Study guide: a minibinder for a PUA-like domain

The target is the rRNA small subunit methyltransferase F RNA-binding PUA-like domain-containing protein from Deltaproteobacteria bacterium.

Target sequence: MLDYFYDRFGVPAEIFEDFEIFERNKGIWLIRYSRWLAVLERLPVESAGLMILRRLTRGVKPTTIALQLFGKWINKNVVFLTEDELFNLIQKKSVKISSEKSREASRGYVAVMVEEYVVGCAFYKDRQLLSQLPKSFSTVKLDGFSLATPRD

Starting design, an 86-residue minibinder: GTVNVLGFEVPEPLGPMIEIDLIYVFGQLAILLMQDPKTPEEKEEFNEAIDKLIKLIEKYIKKYKDDPEIVKLLKQIIDVLEEMKN

This is the structural model for those sequences.
């Protein structure tokens, strides 16, 4: 599973060494103890977890949070958009990209960047991106901000 | 209405560009909340990451200056980030 990020995006395997990894609810999660949540009196939890991959019927899909987390190590299957192109991707759920950008990405999930940061995930095919961006924060909580709730 | 994200009350619905920018901010905050720096070097790197996120948030405060609810939220996030520095 972690080979996926190396194979698809070039993320070094060393990045994962400091996290515990587990599978739950058709997802692969990173988890780590977080004292900040209790200290800041935000949530009564001892740990935080982020889903980084979803299992599909055939293969896996990276989450937007995972691509953001690994953004500075991603070196392939990246598509750069202007803000106008990002707006169209969000509104129309797809956008055409220039032929120069299509040479840099192969069919499949890609990291979408605007300026210097990863915005999220899209599916690339035939010089088009299909949005995989979250529709709302409630969706993001399931994909990237969902905390592992300790059993009481 | 609002939705709770990492203990913050976030207005909804949001415009799509604001929502994307905030998802990135909260993603970076979640990453920082998962860290437990122990050595002086780790603490320095942690504080630098916090400062970088604060600078990004200040850029967004200017970008969204005409939306007082968003500016208030972004300032609250900065306050929490400052409390996390060692």
């Amino acid at each position: 599973m972690l080979d996926y990020f190396y194979d698809r995006f070039g993320v070094p395997a060393e990045i994962f060494e400091d996290f515990e990894i587990f599978e739950r609810n058709k997802g692969i999660w990173l988890i780590r103890y977080s004292r900040w949540l209790a200290v800041l009196e935000r949530l009564p939890v001892e740990s935080a977890g982020l889903m980084i991959l979803r299992r599909l019927t055939r293969g896996v899909k990276p989450t937007t949070i995972a691509l953001q987390l690994f953004g500075k190590w991603i070196n392939k299957n990246v598509v750069f958009l202007t803000e106008d192109e990002l707006f169209n991707l969000i509104q129309k759920k797809s956008v055409k990209i220039s032929s120069e950008k299509s040479r840099e990405a192969s069919r499949g999930y890609v990291a979408v960047m605007v300026e210097e940061y990863v915005v999220g995930c899209a599916f690339y095919k035939d010089r088009q991106l299909l949005s995989q961006l979250p529709k709302s924060f409630s969706t993001v909580k399931l994909d990237g901000f969902s905390l592992a709730t300790p059993r009481d | 209405g609002t939705v709770n994200v990492l203990g913050f009350e976030v207005p909804e619905p949001l415009g799509p560009m604001i929502e994307i920018d905030l998802i990135y901010v909260f993603g970076q905050l979640a990453i920082l909340l998962m860290q437990d720096p122990k050595t002086p070097e780790e603490k320095e790197e942690f504080n630098e990451a916090i400062d970088k996120l604060i600078k990004l948030i200040e850029k967004y405060i200017k970008k969204y200056k005409d939306d007082p609810e968003i500016v208030k939220l972004l300032k609250q996030i900065i306050d929490v980030l400052e409390e996390m520095k060692n």

Every structure and every effect on binding described here comes from a structure prediction model's scoring of the interface; nothing was measured.

Variant 1. The starting design serves as the current lead. What happens with Pro16Phe/Gln35Tyr/Lys63Asn, which puts aromatic rings at the start of helix 1 and in the loop after it, and removes a charge from helix 2?
Result: It is a poorer predicted binder, so the current lead stays. In the lead, Pro16 lightly touches the target's Phe87, Ile90 and Gln91, Gln35 grazes target Arg32 and Trp36, and Lys63 comes near target Glu83. The model finds no reliable placement for the three new side chains. Losing a positive charge near Glu83 may contribute, but the edits cannot be separated.

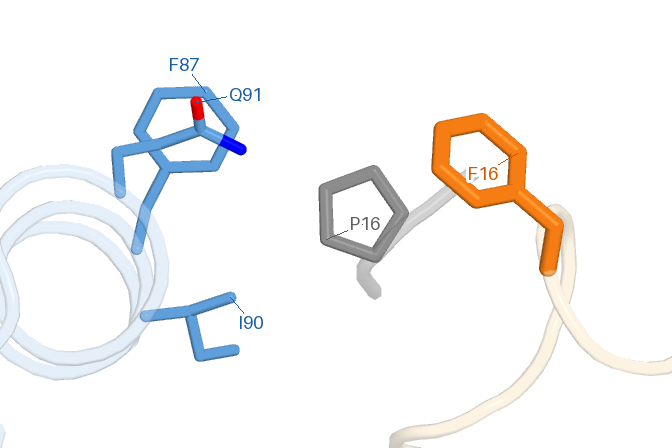
Close-up of Pro16Phe laid onto the earlier design's pose, with the old side chain gray, the new one orange, and target Phe87, Ile90 and Gln91 blue. Only one of the repeated predictions is pictured each time, with dashes for its possible hydrogen bonds; the text counts only contacts that most of the models share.

Variant 2. How does the lead respond to Asn4Asp/Leu22Ile/Tyr60His, with edits in strand 1, helix 1 and helix 2?
Result: The predicted effect is strongly negative, and the lead is kept. Asn4 only brushes target Lys141, Leu22 sits against target Phe137, and Tyr60 has no steady partner. None of the replacements is placed with certainty. An acid near Lys141 should be tolerable on charge alone, and isoleucine is as greasy as leucine, so the contacts do not explain the size of the drop.

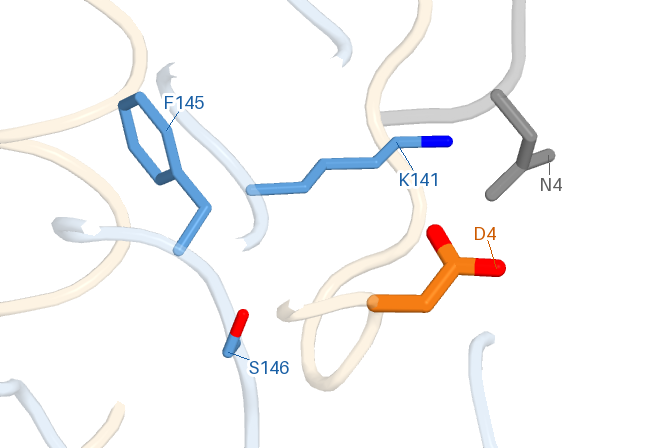
Close-up of Asn4Asp laid onto the earlier design's pose, with target Lys141, Phe145 and Ser146.

Variant 3. Would Pro16Gly/Asp21Glu, two edits in helix 1, help or hurt?
Result: This variant is expected to hurt binding badly, and it is not carried forward. Pro16 makes slight contact with target Phe87, Ile90 and Gln91, while Asp21 reaches nothing steadily. Glycine has no side chain to keep those touches, but they are so light that their loss hardly accounts for a large fall.

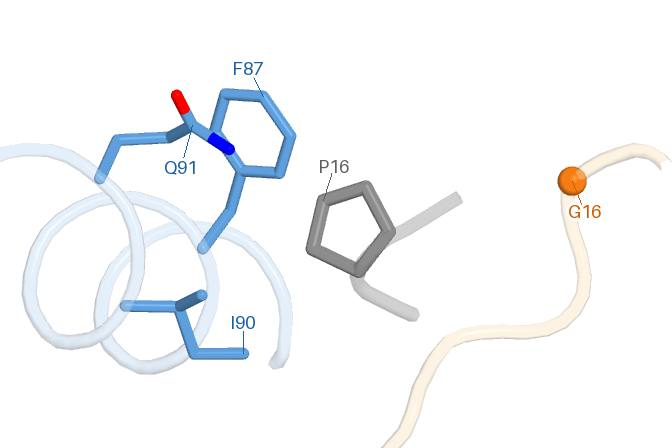
Close-up of Pro16Gly laid onto the earlier design's pose, with target Phe87, Ile90 and Gln91.

Variant 4. Pro16Val/Asp36Glu gives position 16 a greasy side chain and lengthens the acid in the loop after helix 1. What follows?
Result: A much poorer predicted binder; the current lead stands. Asp36 forms a salt bridge with target Arg35, and Pro16 again has only its slight contacts. Glutamate keeps the charge, yet the model gives it no dependable position. Its extra length may suit the site less well, though Pro16Val could equally be responsible.

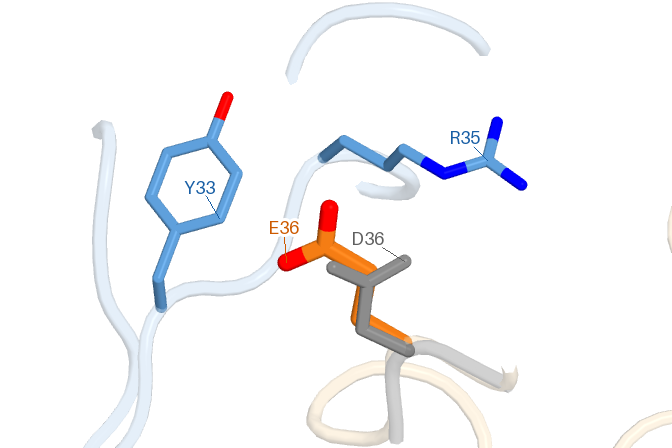
Close-up of Asp36Glu laid onto the earlier design's pose, with target Tyr33 and Arg35.

Variant 5. What do Val3Met/Val10Met/Glu83Leu do, placing longer greasy side chains in strands 1 and 2 and removing a charge from helix 3?
Result: The modelled interaction gets weaker, and the lead remains. Val10 lies against target Phe137, Val3 grazes Phe137 and Lys141, and Glu83 just reaches target Leu40. The new side chains have no clear placement. Methionine is larger than valine and may crowd the surface around Phe137, but Glu83Leu is not ruled out.

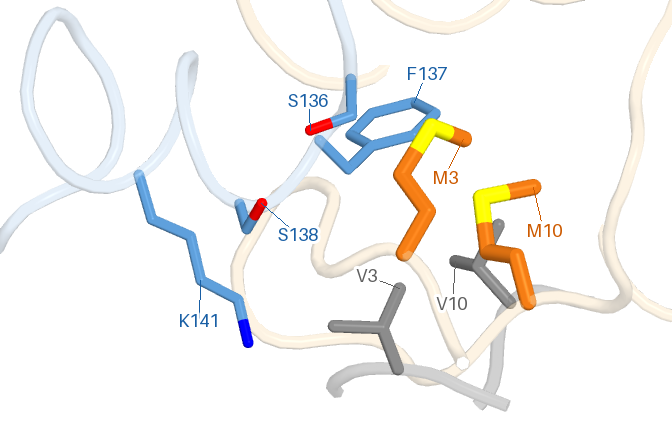
Close-up of Val3Met and Val10Met laid onto the earlier design's pose, with target Ser136, Phe137, Ser138 and Lys141.

Variant 6. Phe26Leu/Asp67Asn swaps an aromatic ring in helix 1 for a smaller greasy group and neutralizes a loop acid. Is the lead improved?
Result: No, the pair is predicted to be highly deleterious and is dropped. Phe26 packs between target Phe137 and Phe145, whereas Asp67 has no steady contact. Leucine cannot offer an aromatic ring to those two phenylalanines, which may matter here, although its own position is uncertain.

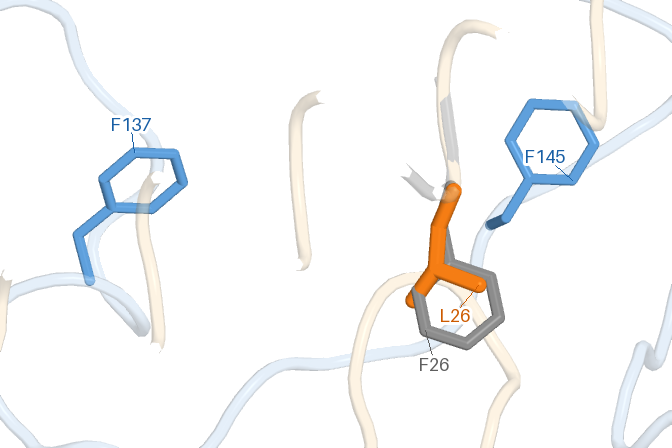
Close-up of Phe26Leu, with target Phe137 and Phe145.

Variant 7. What is the effect of Val5Tyr/Tyr24Lys/Glu83Ile, in strand 1, helix 1 and helix 3?
Result: It is a poorer predicted binder, leaving the lead as it was. Val5 is nestled against target Phe137 and Phe145, Tyr24 against target Gln68 and Tyr117, and Glu83 makes only a faint contact with Leu40. No replacement settles reliably. Trading an aromatic ring for a charged chain beside Tyr117 is a plausible cost, not an isolated one.

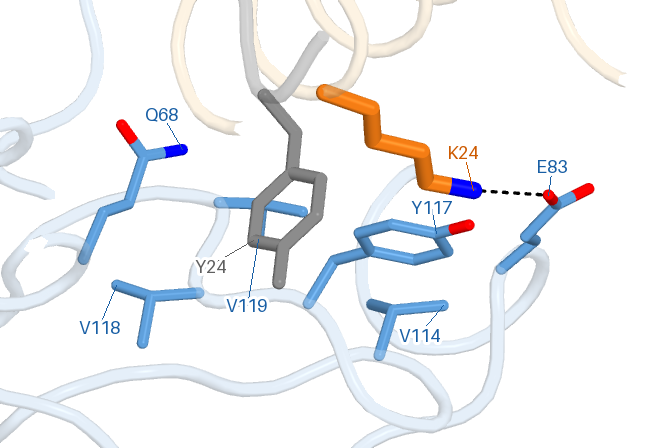
Close-up of Tyr24Lys, with target Gln68, Glu83, Val114, Tyr117, Val118 and Val119.

Variant 8. In Tyr24Gly/Leu33Tyr, helix 1 loses one large side chain and gains another nearer its end. Better or worse?
Result: The predicted effect is negative, and large; the lead is unchanged. Tyr24 covers target Gln68 and Tyr117. Leu33 leans on target Trp36 and Leu37, and its backbone hydrogen-bonds to Ser34. Glycine gives up all of Tyr24's side-chain contact, a likely part of the loss, while the new tyrosine has no trustworthy position.

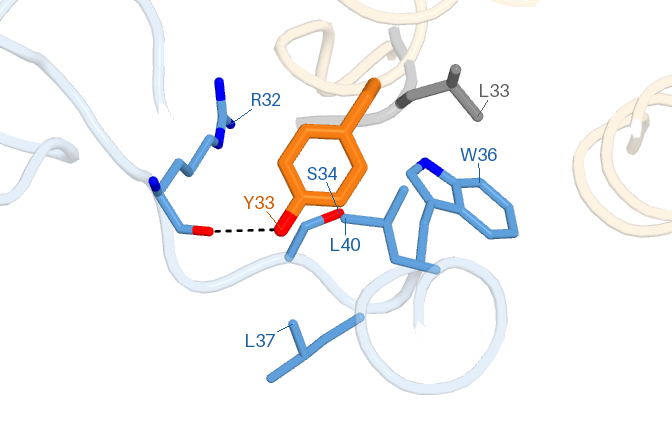
Close-up of Leu33Tyr, with target Arg32, Ser34, Trp36, Leu37 and Leu40.

Variant 9. Leu33Phe/Met34Trp enlarges two neighbors at the end of helix 1. Does the added aromatic surface pay?
Result: It is expected to hurt considerably, so neither edit is kept. Met34 is surrounded by target Phe19, Ile31, Arg32, Ala48 and Leu50, and its backbone hydrogen-bonds to Arg32; Leu33 has the contacts described above. With so many neighbors around Met34, a side chain as large as tryptophan may simply not fit.

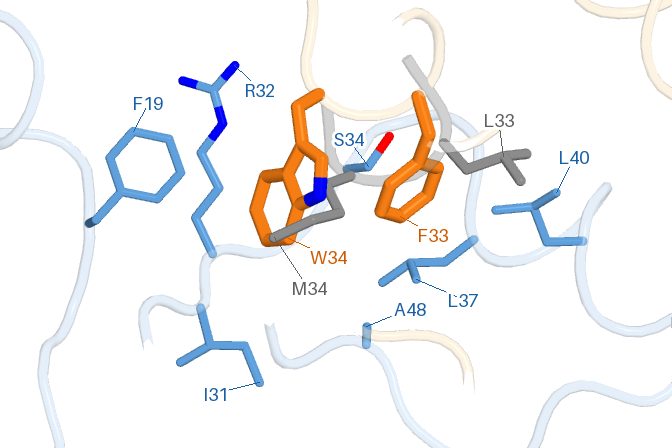
Close-up of Met34Trp and Leu33Phe, with target Phe19, Ile31, Arg32, Ser34, Leu37, Leu40 and Ala48.

Variant 10. How does Ile20Trp/Tyr24Glu fare, with a bulky ring and an acid both introduced into helix 1?
Result: Much poorer, by prediction, and the lead holds. Ile20 touches target Ile90 and Leu133, while Tyr24 rests on Gln68 and Tyr117. Neither new side chain is modelled in a dependable position. Glutamate lacks the ring and adds a charge, which may suit Tyr117 poorly.

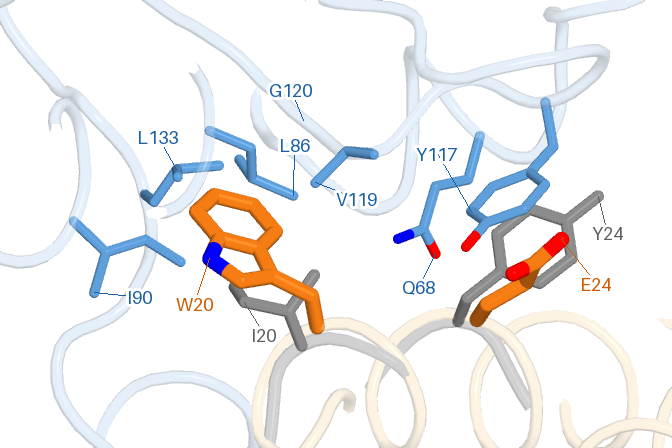
Close-up of Ile20Trp and Tyr24Glu laid onto the earlier design's pose, with target Gln68, Leu86, Ile90, Tyr117, Val119, Gly120 and Leu133.

Variant 11. Gly27Asn/Met34Asn puts two polar amides into helix 1. What does the model say?
Result: This is a better predicted binder and becomes the current lead, with both edits carried forward. Gly27 barely met target Ile65, Gln68 and Phe145; Asn27 now packs against Ile65 and hydrogen-bonds to Gln68. Asn34 gives up several of methionine's contacts but keeps Ile31 and Leu50, and its side chain hydrogen-bonds to the backbone of target Arg32 and Ala48. The new polar bonds probably repay the lost greasy contact, though the two edits are not tested apart.

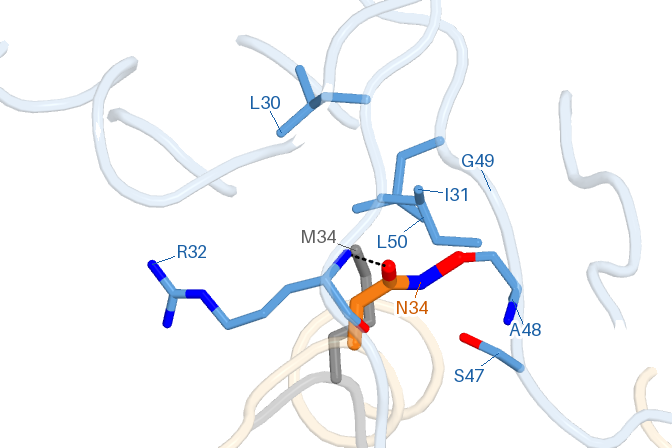
Close-up of Met34Asn, with target Leu30, Ile31, Arg32, Ser47, Ala48, Gly49 and Leu50.

Variant 12. On this new lead, what does Glu19Asp/Ile31Leu do, two conservative edits in helix 1?
Result: The modelled interaction gets far weaker, and the lead stays. Glu19 sits by target Ser136 and Phe137, its side chain hydrogen-bonding to the backbone of Phe137. Ile31 packs against target Ile65, Gln68 and Leu69. Aspartate is shorter and may not reach Phe137 as well, but the model offers no firm pose for either replacement.

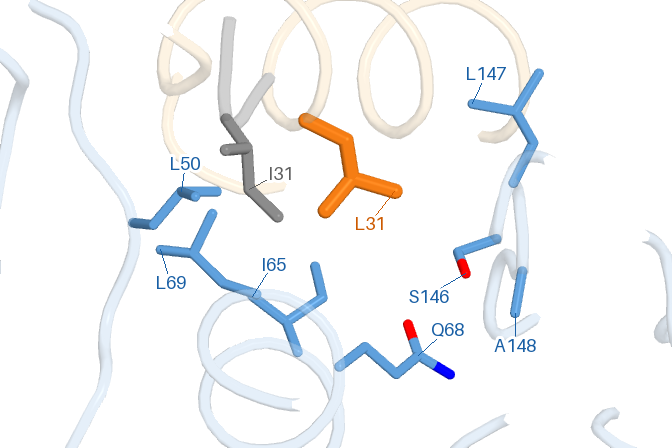
Close-up of Ile31Leu, with target Leu50, Ile65, Gln68, Leu69, Ser146, Leu147 and Ala148.

Variant 13. Glu12Lys/Gly15Asp reverses one charge and adds another in the loop before helix 1. Any gain?
Result: The pair is predicted to be beneficial; both edits join the current lead. Glu12 and Gly15 had no steady contact, and afterwards Lys12 only skims target Phe137 while Asp15 still meets nothing. Elsewhere, Lys63 gains a salt bridge with target Glu83, Leu6 reaches Val140 and Met17 reaches Leu86, while Glu19 loses its hydrogen bond to Phe137 and its contact with Ser136, and Leu33 loses Leu43. The edited residues' own contacts do not explain the gain.

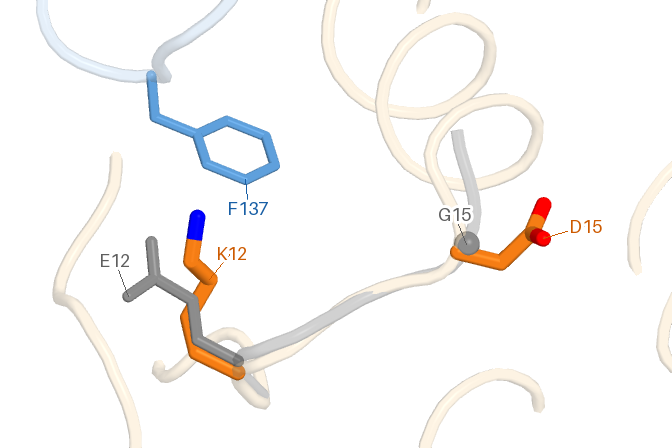
Close-up of Glu12Lys and Gly15Asp, with the old binder laid onto the new pose and target Phe137 drawn.

Variant 14. Ile23Asn/Ile31Thr makes two greasy positions of helix 1 polar. With what effect?
Result: It is a far poorer predicted binder and is set aside. Asn23 still touches target Pro134 and Phe137, as isoleucine did, and Thr31 keeps Ile65 and Leu69 while adding Leu50. Only Ile20's contact with Pro134 disappears. The contact list thus explains little; polar groups against a greasy surface may be the cost.

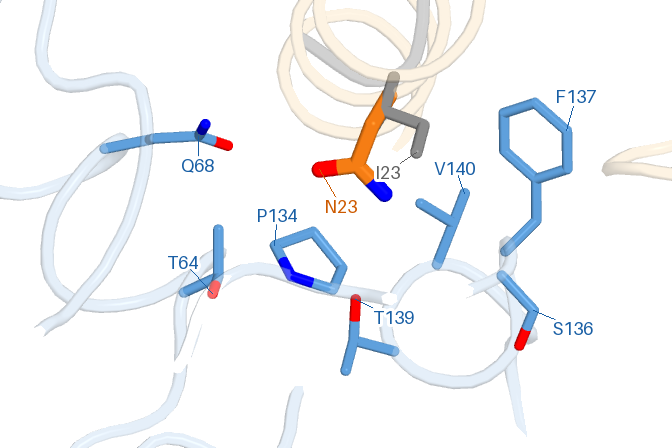
Close-up of Ile23Asn, with target Thr64, Gln68, Pro134, Ser136, Phe137, Thr139 and Val140.

Variant 15. If polarity is left alone and size increased instead, as in Leu22Trp/Ile23Phe, how does helix 1 respond?
Result: The predicted effect is again strongly negative, and the lead is retained. Leu22 packs against target Phe137, and Ile23 against Pro134 and Phe137. The larger rings find no settled place, perhaps because there is little spare room beside these residues.

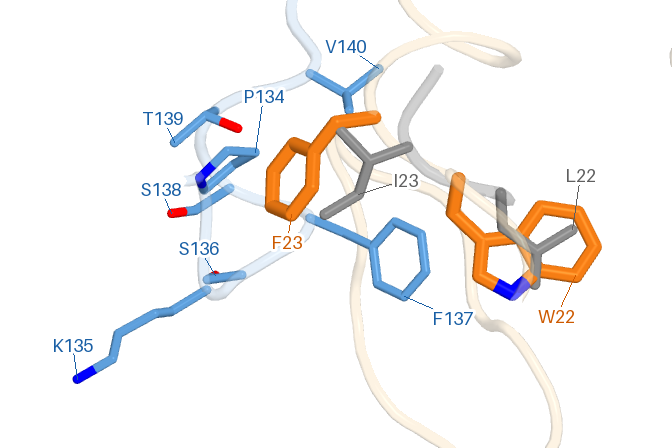
Close-up of Ile23Phe and Leu22Trp laid onto the earlier design's pose, with target Pro134, Lys135, Ser136, Phe137, Ser138, Thr139 and Val140.

Variant 16. What comes of Asp36Asn/Leu56Pro, one edit in the loop after helix 1 and one within helix 2?
Result: It is expected to hurt severely, so the lead does not change. Asp36 now has only light contact with target Arg32 and Tyr33, and Leu56 packs on Tyr117. Proline tends to disrupt helices, a likely reason for the damage, though Asp36Asn also removes a charge near Arg32.

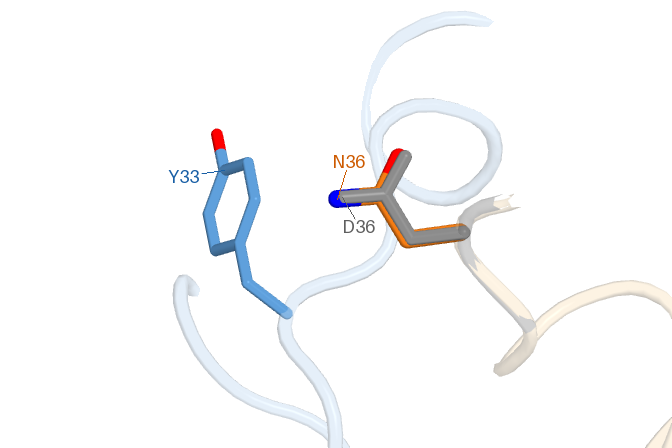
Close-up of Asp36Asn laid onto the earlier design's pose, with target Tyr33.

Variant 17. Ile18Gln/Ile20His/Ala30Lys makes three positions of helix 1 more polar. Does the lead gain or lose?
Result: It gains: this is a better predicted binder, and all three edits are carried forward. Ala30 had touched only target Leu142; Lys30 packs on Leu50 and Ile65, and its side chain hydrogen-bonds to the backbone of Gly49 and Asp143. His20 trades Val119 and Pro134 for Ile90, while position 18 has no steady contact before or after. Pro16, Met17 and Ile23 pick up Gln91, Ile90 and Ser136, but Leu6 loses Val140 and Leu142, and Leu14 loses Phe137. Lysine's length and polar end plausibly help, without proof that it acts alone.

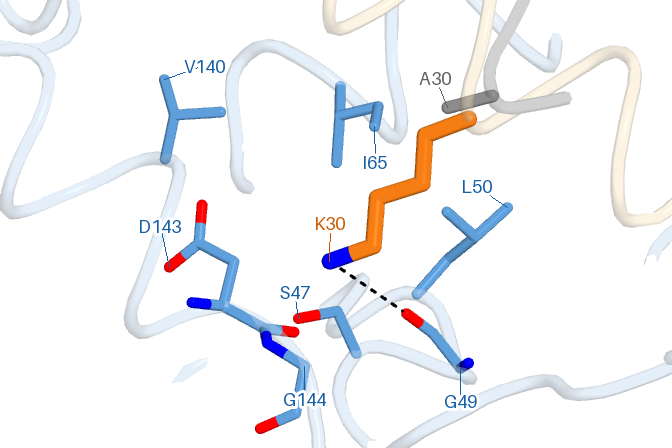
Close-up of Ala30Lys, with target Ser47, Gly49, Leu50, Ile65, Val140, Asp143 and Gly144.

Variant 18. Phe26Leu returns, now with Leu32Ile, both in helix 1. Is the result the same on this lead?
Result: Here the edits are predicted to be about neutral, and the current lead stays. Leu26 keeps target Phe137 and adds Val140, and Ile32 grazes Trp36. Val5 gains Val140 and Lys141, and the backbone of Gln35 hydrogen-bonds to Trp36, but Asn34 loses its side-chain bond to the backbone of Arg32. Gains and losses may roughly cancel.

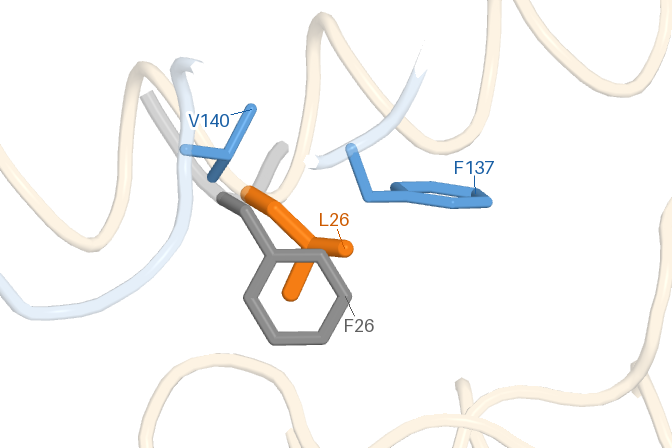
Close-up of Phe26Leu, with target Phe137 and Val140.

The best design overall is therefore variant 17, predicted to bind far better than the start. It carries Glu12Lys, Gly15Asp, Ile18Gln, Ile20His, Gly27Asn, Ala30Lys and Met34Asn.

Final design: GTVNVLGFEVPKPLDPMQEHDLIYVFNQLKILLNQDPKTPEEKEEFNEAIDKLIKLIEKYIKKYKDDPEIVKLLKQIIDVLEEMKN

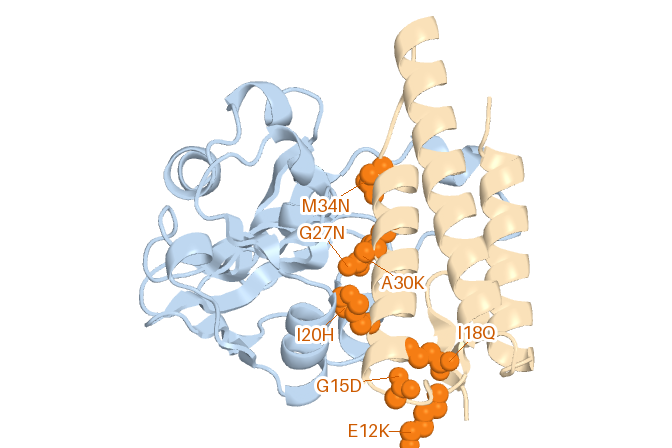
The whole final complex, with the target pale blue, the binder pale orange, and the side chains that differ from the start as orange spheres.

What this target wants from a binder

The predictions favor a binder whose helix 1 carries most of the interface. Leu22, Ile23 and Phe26 cover target Phe137, and Ile31 covers Ile65 and Leu69; these positions call for greasy side chains of moderate size. Both polar and larger replacements at 23 accompany large losses, as do leucine and threonine at 31. Phe26 is less strict, since leucine there goes with a large loss in one background and no real change in another.

Tyr24 is best left aromatic: lysine, glycine and glutamate all appear in poorer variants. Leu33, beside target Trp36, is likewise best kept, as tyrosine and phenylalanine both come with large losses.

Polar side chains are favored where they can bond to the target: asparagine at 27 for Gln68, asparagine at 34 for the backbone of Arg32, and lysine at 30 for the backbone of Gly49 and Asp143. Position 20 accepts histidine but appears in a losing variant as tryptophan.

The predictions also favor keeping Pro16 and Asp36, and avoiding proline within helix 2. Most of these edits were tried in company, so each lesson is a lead to test singly, not a settled rule.